The target was a DUF523 domain-containing protein from an Aerophobetes bacterium.

Target sequence: MLVFLSHCLLNQLVRAGGSFTPGVTGRLLELLSKYPVFIYQLPCPEYFFLGLREKKTQDVWESIPGFKDFVSNLADDLEKKVRQIIKDKDLILVSIARSPCCSTGMVHRGDRLVKGRGIWVRELEKRFKFDIIEFDFKKVDESLHKLKEFLNKKVKQPWI

Starting binder sequence: NRSDLERLRELFANRKEVLVQGAQNGKFSFAELVQGFKNLLRLRAANAKDRPEQEALADQYIETLDQMRDAYERGDFAELQRIAQQ

Computed backbone of the complex, before any changes:
Amino acid sequence: MLVFLSHCLLNQLVRAGGSFTPGVTGRLLELLSKYPVFIYQLPCPEYFFLGLREKKTQDVWESIPGFKDFVSNLADDLEKKVRQIIKDKDLILVSIARSPCCSTGMVHRGDRLVKGRGIWVRELEKRFKFDIIEFDFKKVDESLHKLKEFLNKKVKQPWI
Amino acid sequence: NRSDLERLRELFANRKEVLVQGAQNGKFSFAELVQGFKNLLRLRAANAKDRPEQEALADQYIETLDQMRDAYERGDFAELQRIAQQ
């Protein structure tokens, strides 16, 4: 099994906003270390496009000249790079709640939080088939518990 | 039946004006728009079949984008317009 980790799960300090909670990455890696899974950290389209940047809603990201093209090209590049890596492996995506690019449930558009998919997630779903577990940085314990329960069902045999 | 190089030239020519207009609407800084477009050019060149030629052209456009950013930041809008129209 291969776990696609959204970029900021392993590098929180490149997030445009929200709470930065020391130790979250460590707890996530400790959990994953108990299962026979591989980890692939995904690129962050926002950070790779603009670097450190101000927080923006999904509609604003969609309006940035060249951003949609960049995300599409980044997904093509990823697919090319991982083609042999993902061969004969089940995939899981760990997504990020409310992220304009990485969310799988709700996204900020204008002044509203609405149902939707992140810009990056939509491009990934065109190219890969995976189960999805959404991580919420405002609900770290619940997110880790949900991931643990999923891994217990899907992998069947934690180490030892 | 355009070549990939012709497509890259058209992308760059069309986007120079859009970068200036995007900065003027107040949602984005010109530096942000330049940074994003440089990264798009690098990524497209890295994925191209004629990669060495595409990378060489992308490097030339990145140099031009850096000149545009520098002209914009020093207030030299005549130079910015000159570069955008070449």
């Amino acid at each position: 099994m291969l776990v696609f980790l959204s970029h900021c799960l392993l590098n929180q300090l490149v997030r445009a906003g929200g709470s930065f909670t020391p130790g979250v990455t460590g707890r996530l890696l400790e959990l994953l270390s108990k299962y026979p899974v591989f980890i692939y950290q995904l690129p962050c389209p926002e950070y790779f496009f603009l670097g450190l940047r101000e927080k923006k809603t999904q509609d604003v990201w969609e309006s940035i000249p060249g951003f949609k093209d960049f995300v599409s090209n980044l997904a093509d590049d990823l697919e090319k790079k991982v083609r042999q890596i993902i061969k004969d492996k089940d995939l899981i995506l760990v997504s990020i709640a409310r992220s304009p690019c990485c969310s799988t449930g709700m996204v900020h558009r204008g002044d509203r939080l609405v149902k939707g998919r992140g810009i990056w997630v939509r491009e990934l779903e065109k190219r890969f088939k995976f189960d999805i577990i959404e991580f919420d940085f405002k609900k770290v314990d619940e997110s880790l518990h949900k991931l643990k329960e999923f891994l217990n069902k899907k992998v069947k045999q934690p180490w030892i | 039946n355009r070549s990939d190089l012709e497509r890259l030239r058209e992308l760059f020519a069309n986007r120079k004006e859009v970068l200036v207009q995007g900065a003027q609407n107040g949602k984005f800084s010109f530096a942000e728009l330049v940074q994003g477009f440089k990264n798009l050019l690098r990524l497209r060149a890295a994925n191209a079949k004629d990669r060495p030629e595409q990378e060489a052209l992308a490097d030339q456009y990145i140099e031009t984008l850096d000149q545009m950013r520098d002209a914009y930041e020093r207030g030299d809008f005549a130079e910015l317009q000159r570069i955008a129209q070449q």

All the structures and outcomes here were computed, by predicting each complex and assessing its interface, and none was measured.

The first mutant carried Arg15Met, in the binder's first helix, and honestly, it looked like a large improvement in predicted binding. Arg15 had formed a salt bridge with target Asp69, whereas methionine made no steady contact. Elsewhere, binder Phe28 and Phe37 came to rest on target Pro65 and binder Glu32 on target Leu50, while Phe28 left target Val60. Exposed salt bridges often contribute little, since water competes for both charges, and the gain may have come from the new nonpolar packing. This mutant became the incumbent, the design to beat.

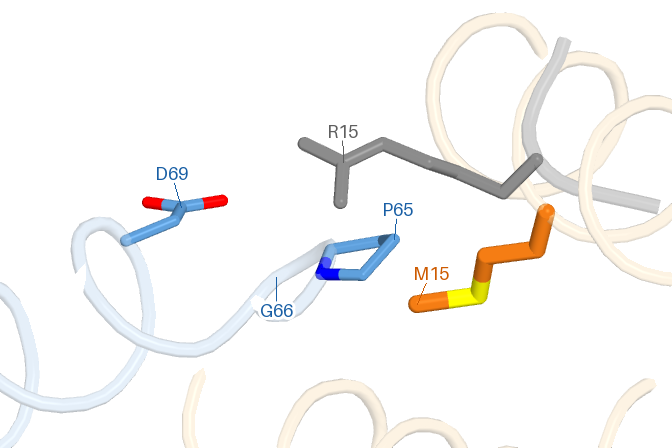
Arg15Met near target Pro65, Gly66 and Asp69, with the old side chain in gray, the new one in orange and target residues in blue. Dashes in these pictures mark polar contacts in a single prediction; only those that persist from model to model count as bonds in the text.

The Phe28Tyr mutant's predicted binding paralleled the incumbent's. Phe28, in a binder loop, had lain against target Ser63, Ile64 and Pro65. Tyrosine kept the packing on Ile64 and Pro65 and hydrogen-bonded to the Ser63 backbone. The new bond perhaps only repaid the cost of taking a hydroxyl out of water, and the swap was not kept.

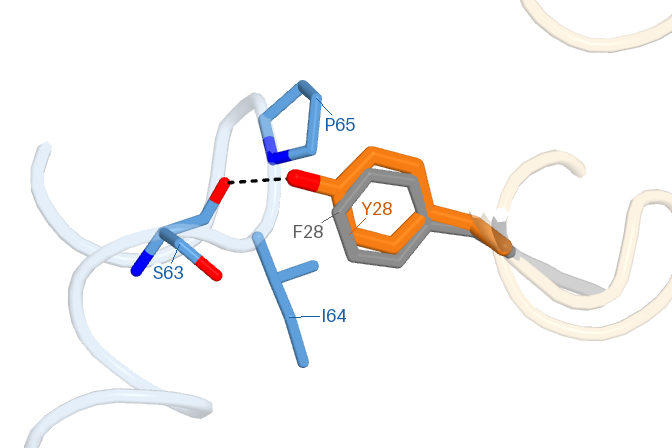
Phe28Tyr beside target Ser63, Ile64 and Pro65.

Next came Leu33Gln, in the second helix, and binding dropped, per the model. Leucine had rested on target Pro65. Glutamine still did, and added a hydrogen bond to that residue's backbone, but binder Phe28 lost its hold on target Ile64 and Pro65. A polar group here seemed to cost more in neighboring packing than its bond returned.

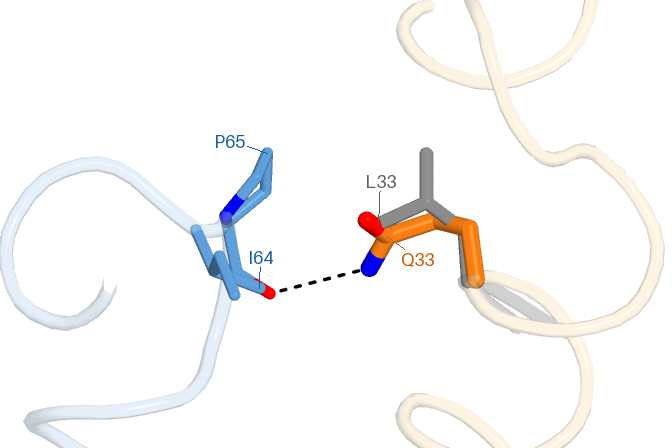
Leu33Gln beside target Ile64 and Pro65.

Under Gly36Leu, Leu43Val, Arg44Lys and Asn47Asp, all in the second helix, predicted affinity went down sharply. In the incumbent, Gly36 had grazed target Phe49 and Leu50, and Leu43 had packed against target Phe70, Asn73, Leu74 and Asp77. Arg44 had paired with target Asp69 and touched target Asn73, whose backbone was hydrogen-bonded to Asn47. The mutant could not be placed on the target with confidence, so neither its contacts nor the responsible swap could be identified.

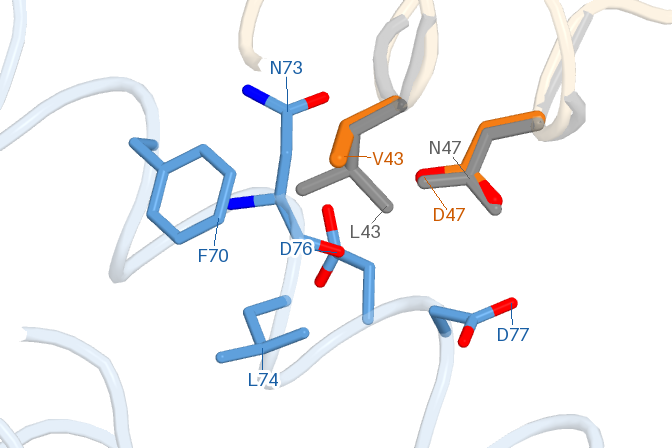
Leu43Val and Asn47Asp, with the mutant laid onto the earlier design's pose, near target Phe70, Asn73, Leu74, Asp76 and Asp77.

The mutant with Gly36Ala and Arg44Tyr was set against the incumbent, and its predicted binding was found to be far inferior. Again no reliable pose emerged. Even a methyl group might have crowded target Phe49 and Leu50, and tyrosine could not supply arginine's charge to target Asp69, but the two effects could not be separated.

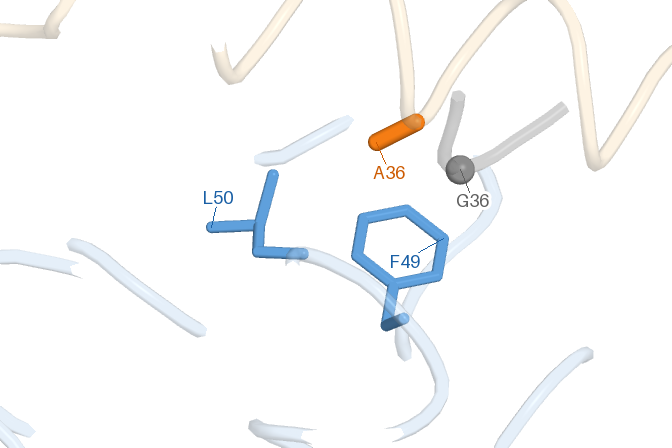
Gly36Ala beside target Phe49 and Leu50.

The mutant combining Val18Phe and Glu32Gln looked like an improvement in the prediction. In the first helix, Val18 had reached only target Pro65, while phenylalanine spread across target Ser63, Ile64 and Pro65. In the second, Glu32 had leaned on target Leu50, while glutamine hydrogen-bonded to the backbone of target Leu50 and Leu52. An amide can donate hydrogen bonds, which a charged carboxylate cannot.

Binder Leu11 and Asn14 also settled onto target Pro65 as binder Phe28 and Leu33 left it. Phe28 picked up target Lys56, and binder Leu43 lost target Asp77. Either swap could have driven the gain, and both entered the new incumbent.

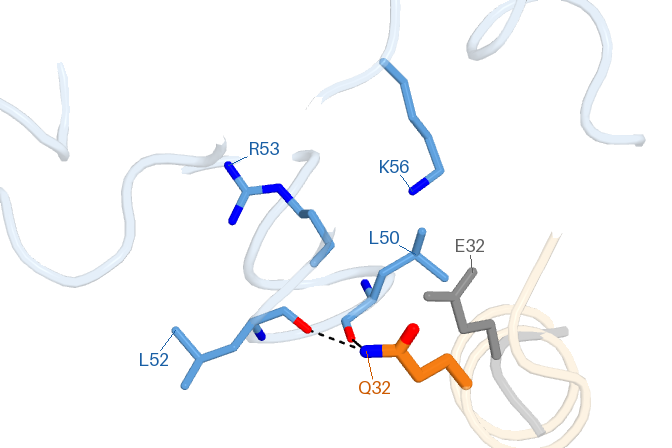
Glu32Gln among target Leu50, Leu52, Arg53 and Lys56.

The Phe37Leu mutant underperformed the incumbent in modelled binding. From the second helix, Phe37 had spanned target Phe49, Ile64 and Pro65, whereas leucine only brushed Phe49 and Pro65. Binder Asn14 also lost Pro65, and gains elsewhere, including a salt bridge from binder Arg44 to target Asp69, did not compensate. Being hydrophobic was apparently not enough without the ring's reach.

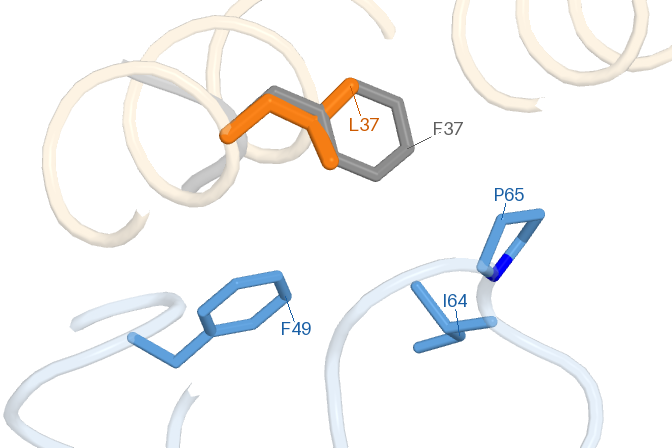
Phe37Leu facing target Phe49, Ile64 and Pro65.

Phe28Leu, Gln32Trp, Leu40Ile and Arg44His were tried together, and binding fell steeply, per the model. Phe28 had covered target Lys56, Val60 and Ile64, and Gln32 had supplied its backbone hydrogen bonds. Leu40, in the second helix, had sat on target Gly66, Asp69 and Phe70, while Arg44 had only skimmed target Asn73. The mutant's placement was too uncertain to show which change mattered.

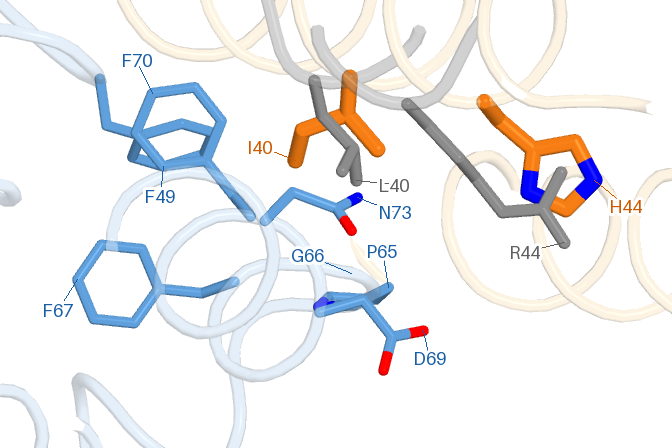
Leu40Ile and Arg44His near target Phe49, Gly66, Asp69, Phe70 and Asn73.

Under Gln35Arg and Leu40Ala, both in the second helix, predicted affinity held steady. Gln35 had just grazed target Phe49, and arginine lay against target Leu50. Alanine kept leucine's contact with target Phe70 but gave up Gly66 and Asp69. Binder Arg44 gained the salt bridge to target Asp69, while binder Asn47 lost a hydrogen bond to target Asn73. The changes seemed to balance, and the incumbent stayed.

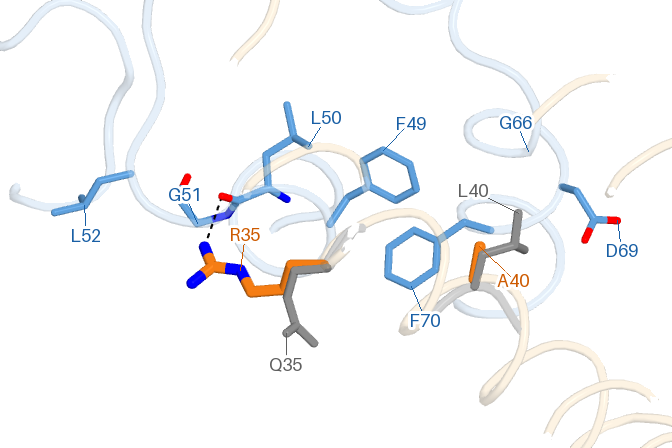
Leu40Ala and Gln35Arg near target Phe49, Leu50, Gly66, Asp69 and Phe70.

When the mutant bearing Gly36Val, Leu40Glu, Leu43Arg and Asn47Asp was compared with the incumbent, its computed binding proved far inferior. Valine packed on target Phe49 and Leu50, more contact than glycine had made, but binder Phe37 lost Phe49 and binder Asn39 lost its hydrogen bond to the target Phe48 backbone. Glu40 retained only target Gly66, Arg43 retained only target Asn73, and Asp47 lost asparagine's bonds to Asn73. Replacing both leucines with charged residues abandoned target Phe70 and Leu74, a plausible cause, though no swap was isolated.

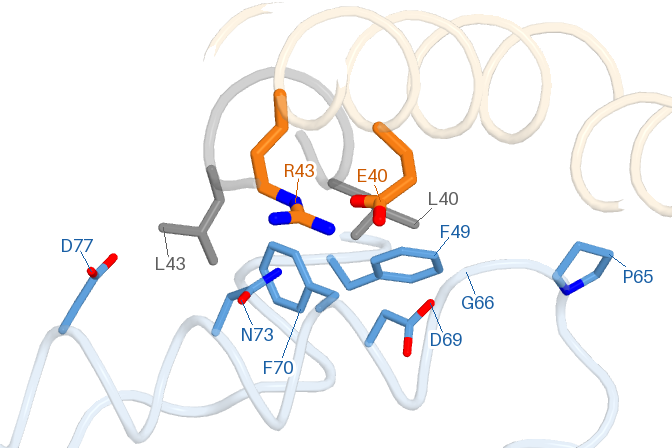
Leu40Glu and Leu43Arg near target Gly66, Asp69, Phe70, Asn73 and Asp77.

The mutant with Asn14Asp, Phe18Asn, Phe37Tyr and Arg44Asn looked like a large step backward in predicted binding. Asp14 lost asparagine's contact with target Pro65, and Asn18 kept only Pro65 from the ring's wider footprint. Tyr37 hydrogen-bonded to the Pro65 backbone but lost target Ile64. Asn44, like arginine, hardly reached target Asn73. Binder Leu11 and Phe28 shed contacts too, so the added polarity probably weakened the packing around this target loop.

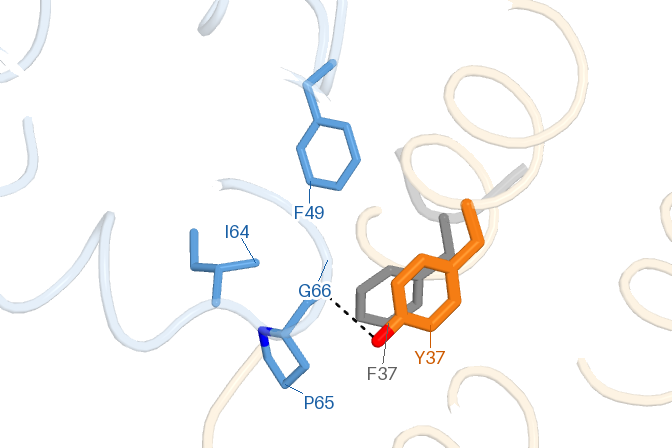
Phe37Tyr beside target Phe49, Ile64, Pro65 and Gly66.

Phe18Leu on its own underperformed the incumbent in the prediction. Where the ring had covered target Ser63, Ile64 and Pro65, leucine merely brushed Pro65. Binder Leu11 and Asn14 left that proline as binder Phe28 and Leu33 returned to it, reversing the earlier rearrangement. This suggested that Phe18 had contributed to the gain it shared with Gln32.

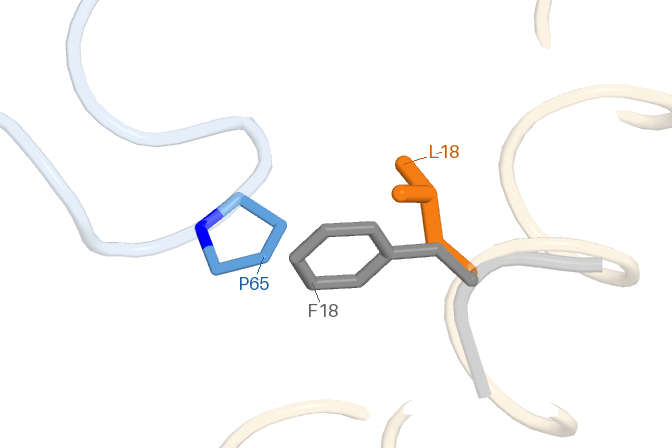
Phe18Leu near target Pro65, with the old binder laid onto the new pose.

Leu40Ala was then tried alone, and binding held steady, per the model. As before, alanine kept target Phe70 and released Gly66 and Asp69, while binder Arg44 gained its salt bridge and binder Asn47 lost a hydrogen bond. Leucine's bulk appeared dispensable, and the matching outcomes implied that Gln35Arg had added little. The incumbent kept its leucine.

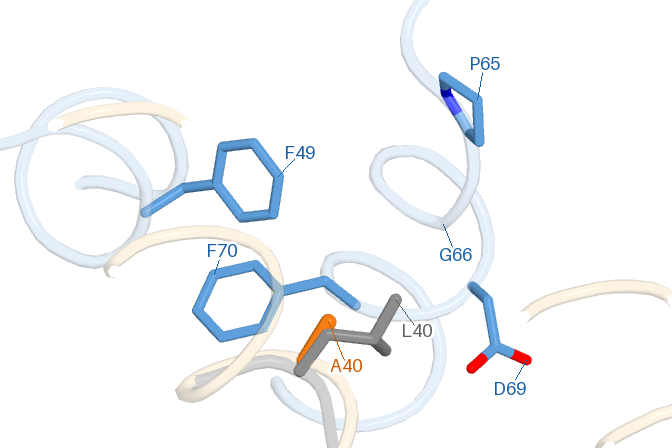
Leu40Ala near target Phe49, Pro65, Gly66, Asp69 and Phe70.

Under Met15Tyr, Phe18Tyr, Phe28Ala and Asn47Asp, modelled affinity went far down. Met15 had only skimmed target Pro65, but Phe18 and Phe28 had covered the target loop around Ile64, and Asn47 had bonded to target Asn73. No trustworthy pose was found. Losing the Phe28 ring or the Asn47 amide could have been responsible, as could either tyrosine.

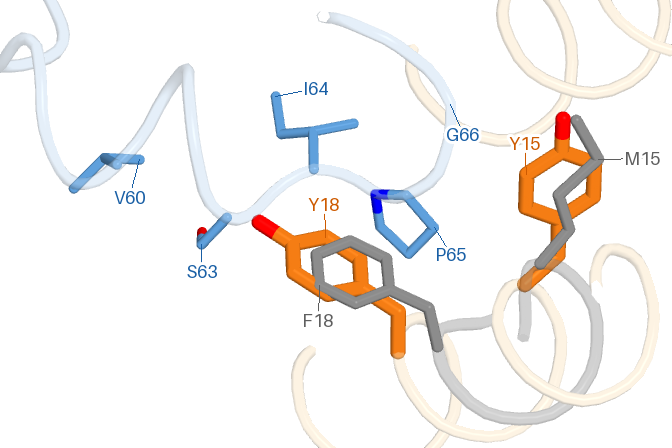
Phe18Tyr and Met15Tyr near target Val60, Ser63, Ile64, Pro65 and Gly66.

The Phe77Leu mutant was set against the incumbent, and its predicted binding was indistinguishable. Neither side chain, in the binder's fourth helix, made steady contact with the target, which fitted the lack of effect. The swap was left behind.

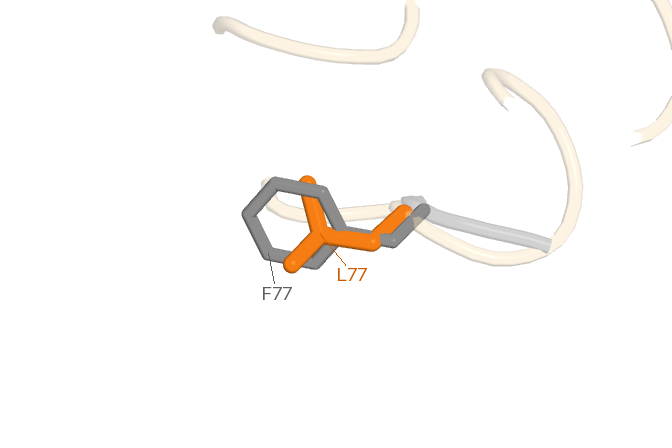
Phe77Leu, with no target residue close enough to be drawn.

The mutant carrying Gly22Val, Ser29Asp, Leu40Ala and Gln67Arg looked like an improvement in modelled binding. Binder positions 22 (first helix), 29 (loop) and 67 (third helix) had no steady target contact before or after. Ala40 touched target Phe49 and Phe70, and binder Arg44 again paired with target Asp69. Binder Leu11 gained target Gly66 and binder Gln32 packed on target Leu50, while binder Asn47 lost a bond to target Asn73. Because Leu40Ala alone had been neutral, the other swaps probably helped indirectly, though the contacts did not show how. All four passed into the new incumbent.

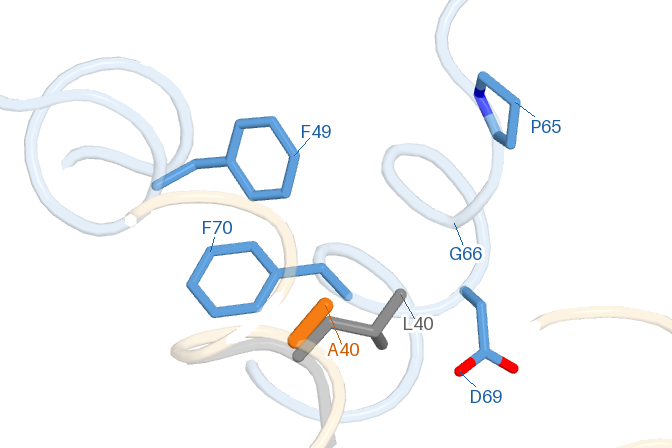
Leu40Ala among target Phe49, Pro65, Gly66, Asp69 and Phe70.

With Lys16Arg and Gln35Arg, predicted binding paralleled the incumbent's. Position 16, in the binder's first helix, made no steady contact either way. Arg35 skimmed target Phe49, Leu50 and Gly51 where glutamine had skimmed only Phe49, and binder Leu11 lost target Pro65 and Gly66. Neither swap was kept.

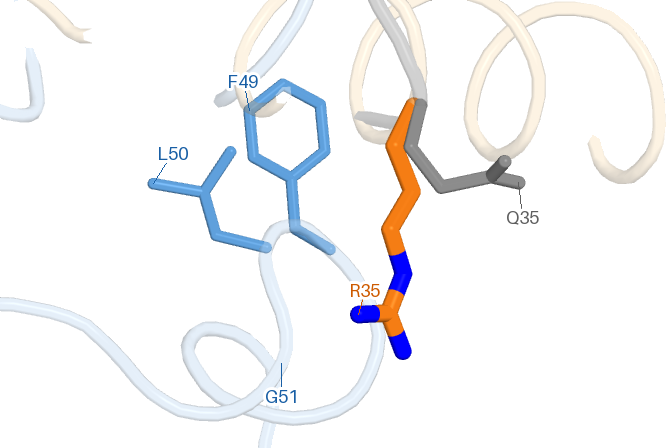
Gln35Arg near target Phe49, Leu50 and Gly51.

The best design overall therefore carried Arg15Met, Val18Phe, Gly22Val, Ser29Asp, Glu32Gln, Leu40Ala and Gln67Arg. Its interface was predicted with confidence, and its computed binding was far better than the starting design's.

Final binder sequence: NRSDLERLRELFANMKEFLVQVAQNGKFDFAQLVQGFKNALRLRAANAKDRPEQEALADQYIETLDRMRDAYERGDFAELQRIAQQ

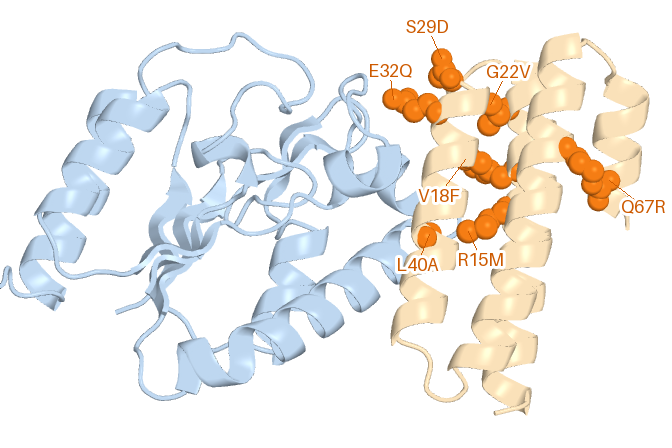
The final complex, with the target in pale blue, the binder in pale orange and side chains that differ from the start as orange spheres.

Above all, the predictions favored broad nonpolar packing around target Ile64 and Pro65. Phenylalanine outdid leucine at binder positions 18 and 37, with Leu11, Asn14 and Phe28 completing the cover. Tyrosine was tolerated at 28, leucine was preferred to glutamine at 33, and methionine was strongly preferred to arginine at 15.

Along the binder's second helix, the favored design set Ala40 and Leu43 against target Phe70, with leucine also acceptable at 40, and paired Arg44 with target Asp69. The amides of binder Gln32, Asn39 and Asn47 bonded to the target backbone at Leu50 and Leu52, at Phe48 and Phe49, and at Asn73, respectively, although Asn39 was never varied.

The predictions argued against shrinking the rings at binder positions 18 and 37, or trading nonpolar packing for an extra hydrogen bond. They also disfavored every mutant that enlarged binder Gly36, put charges at 40 and 43, replaced Arg44 or turned Asn47 into aspartate, but those warnings were less certain because each swap came with others.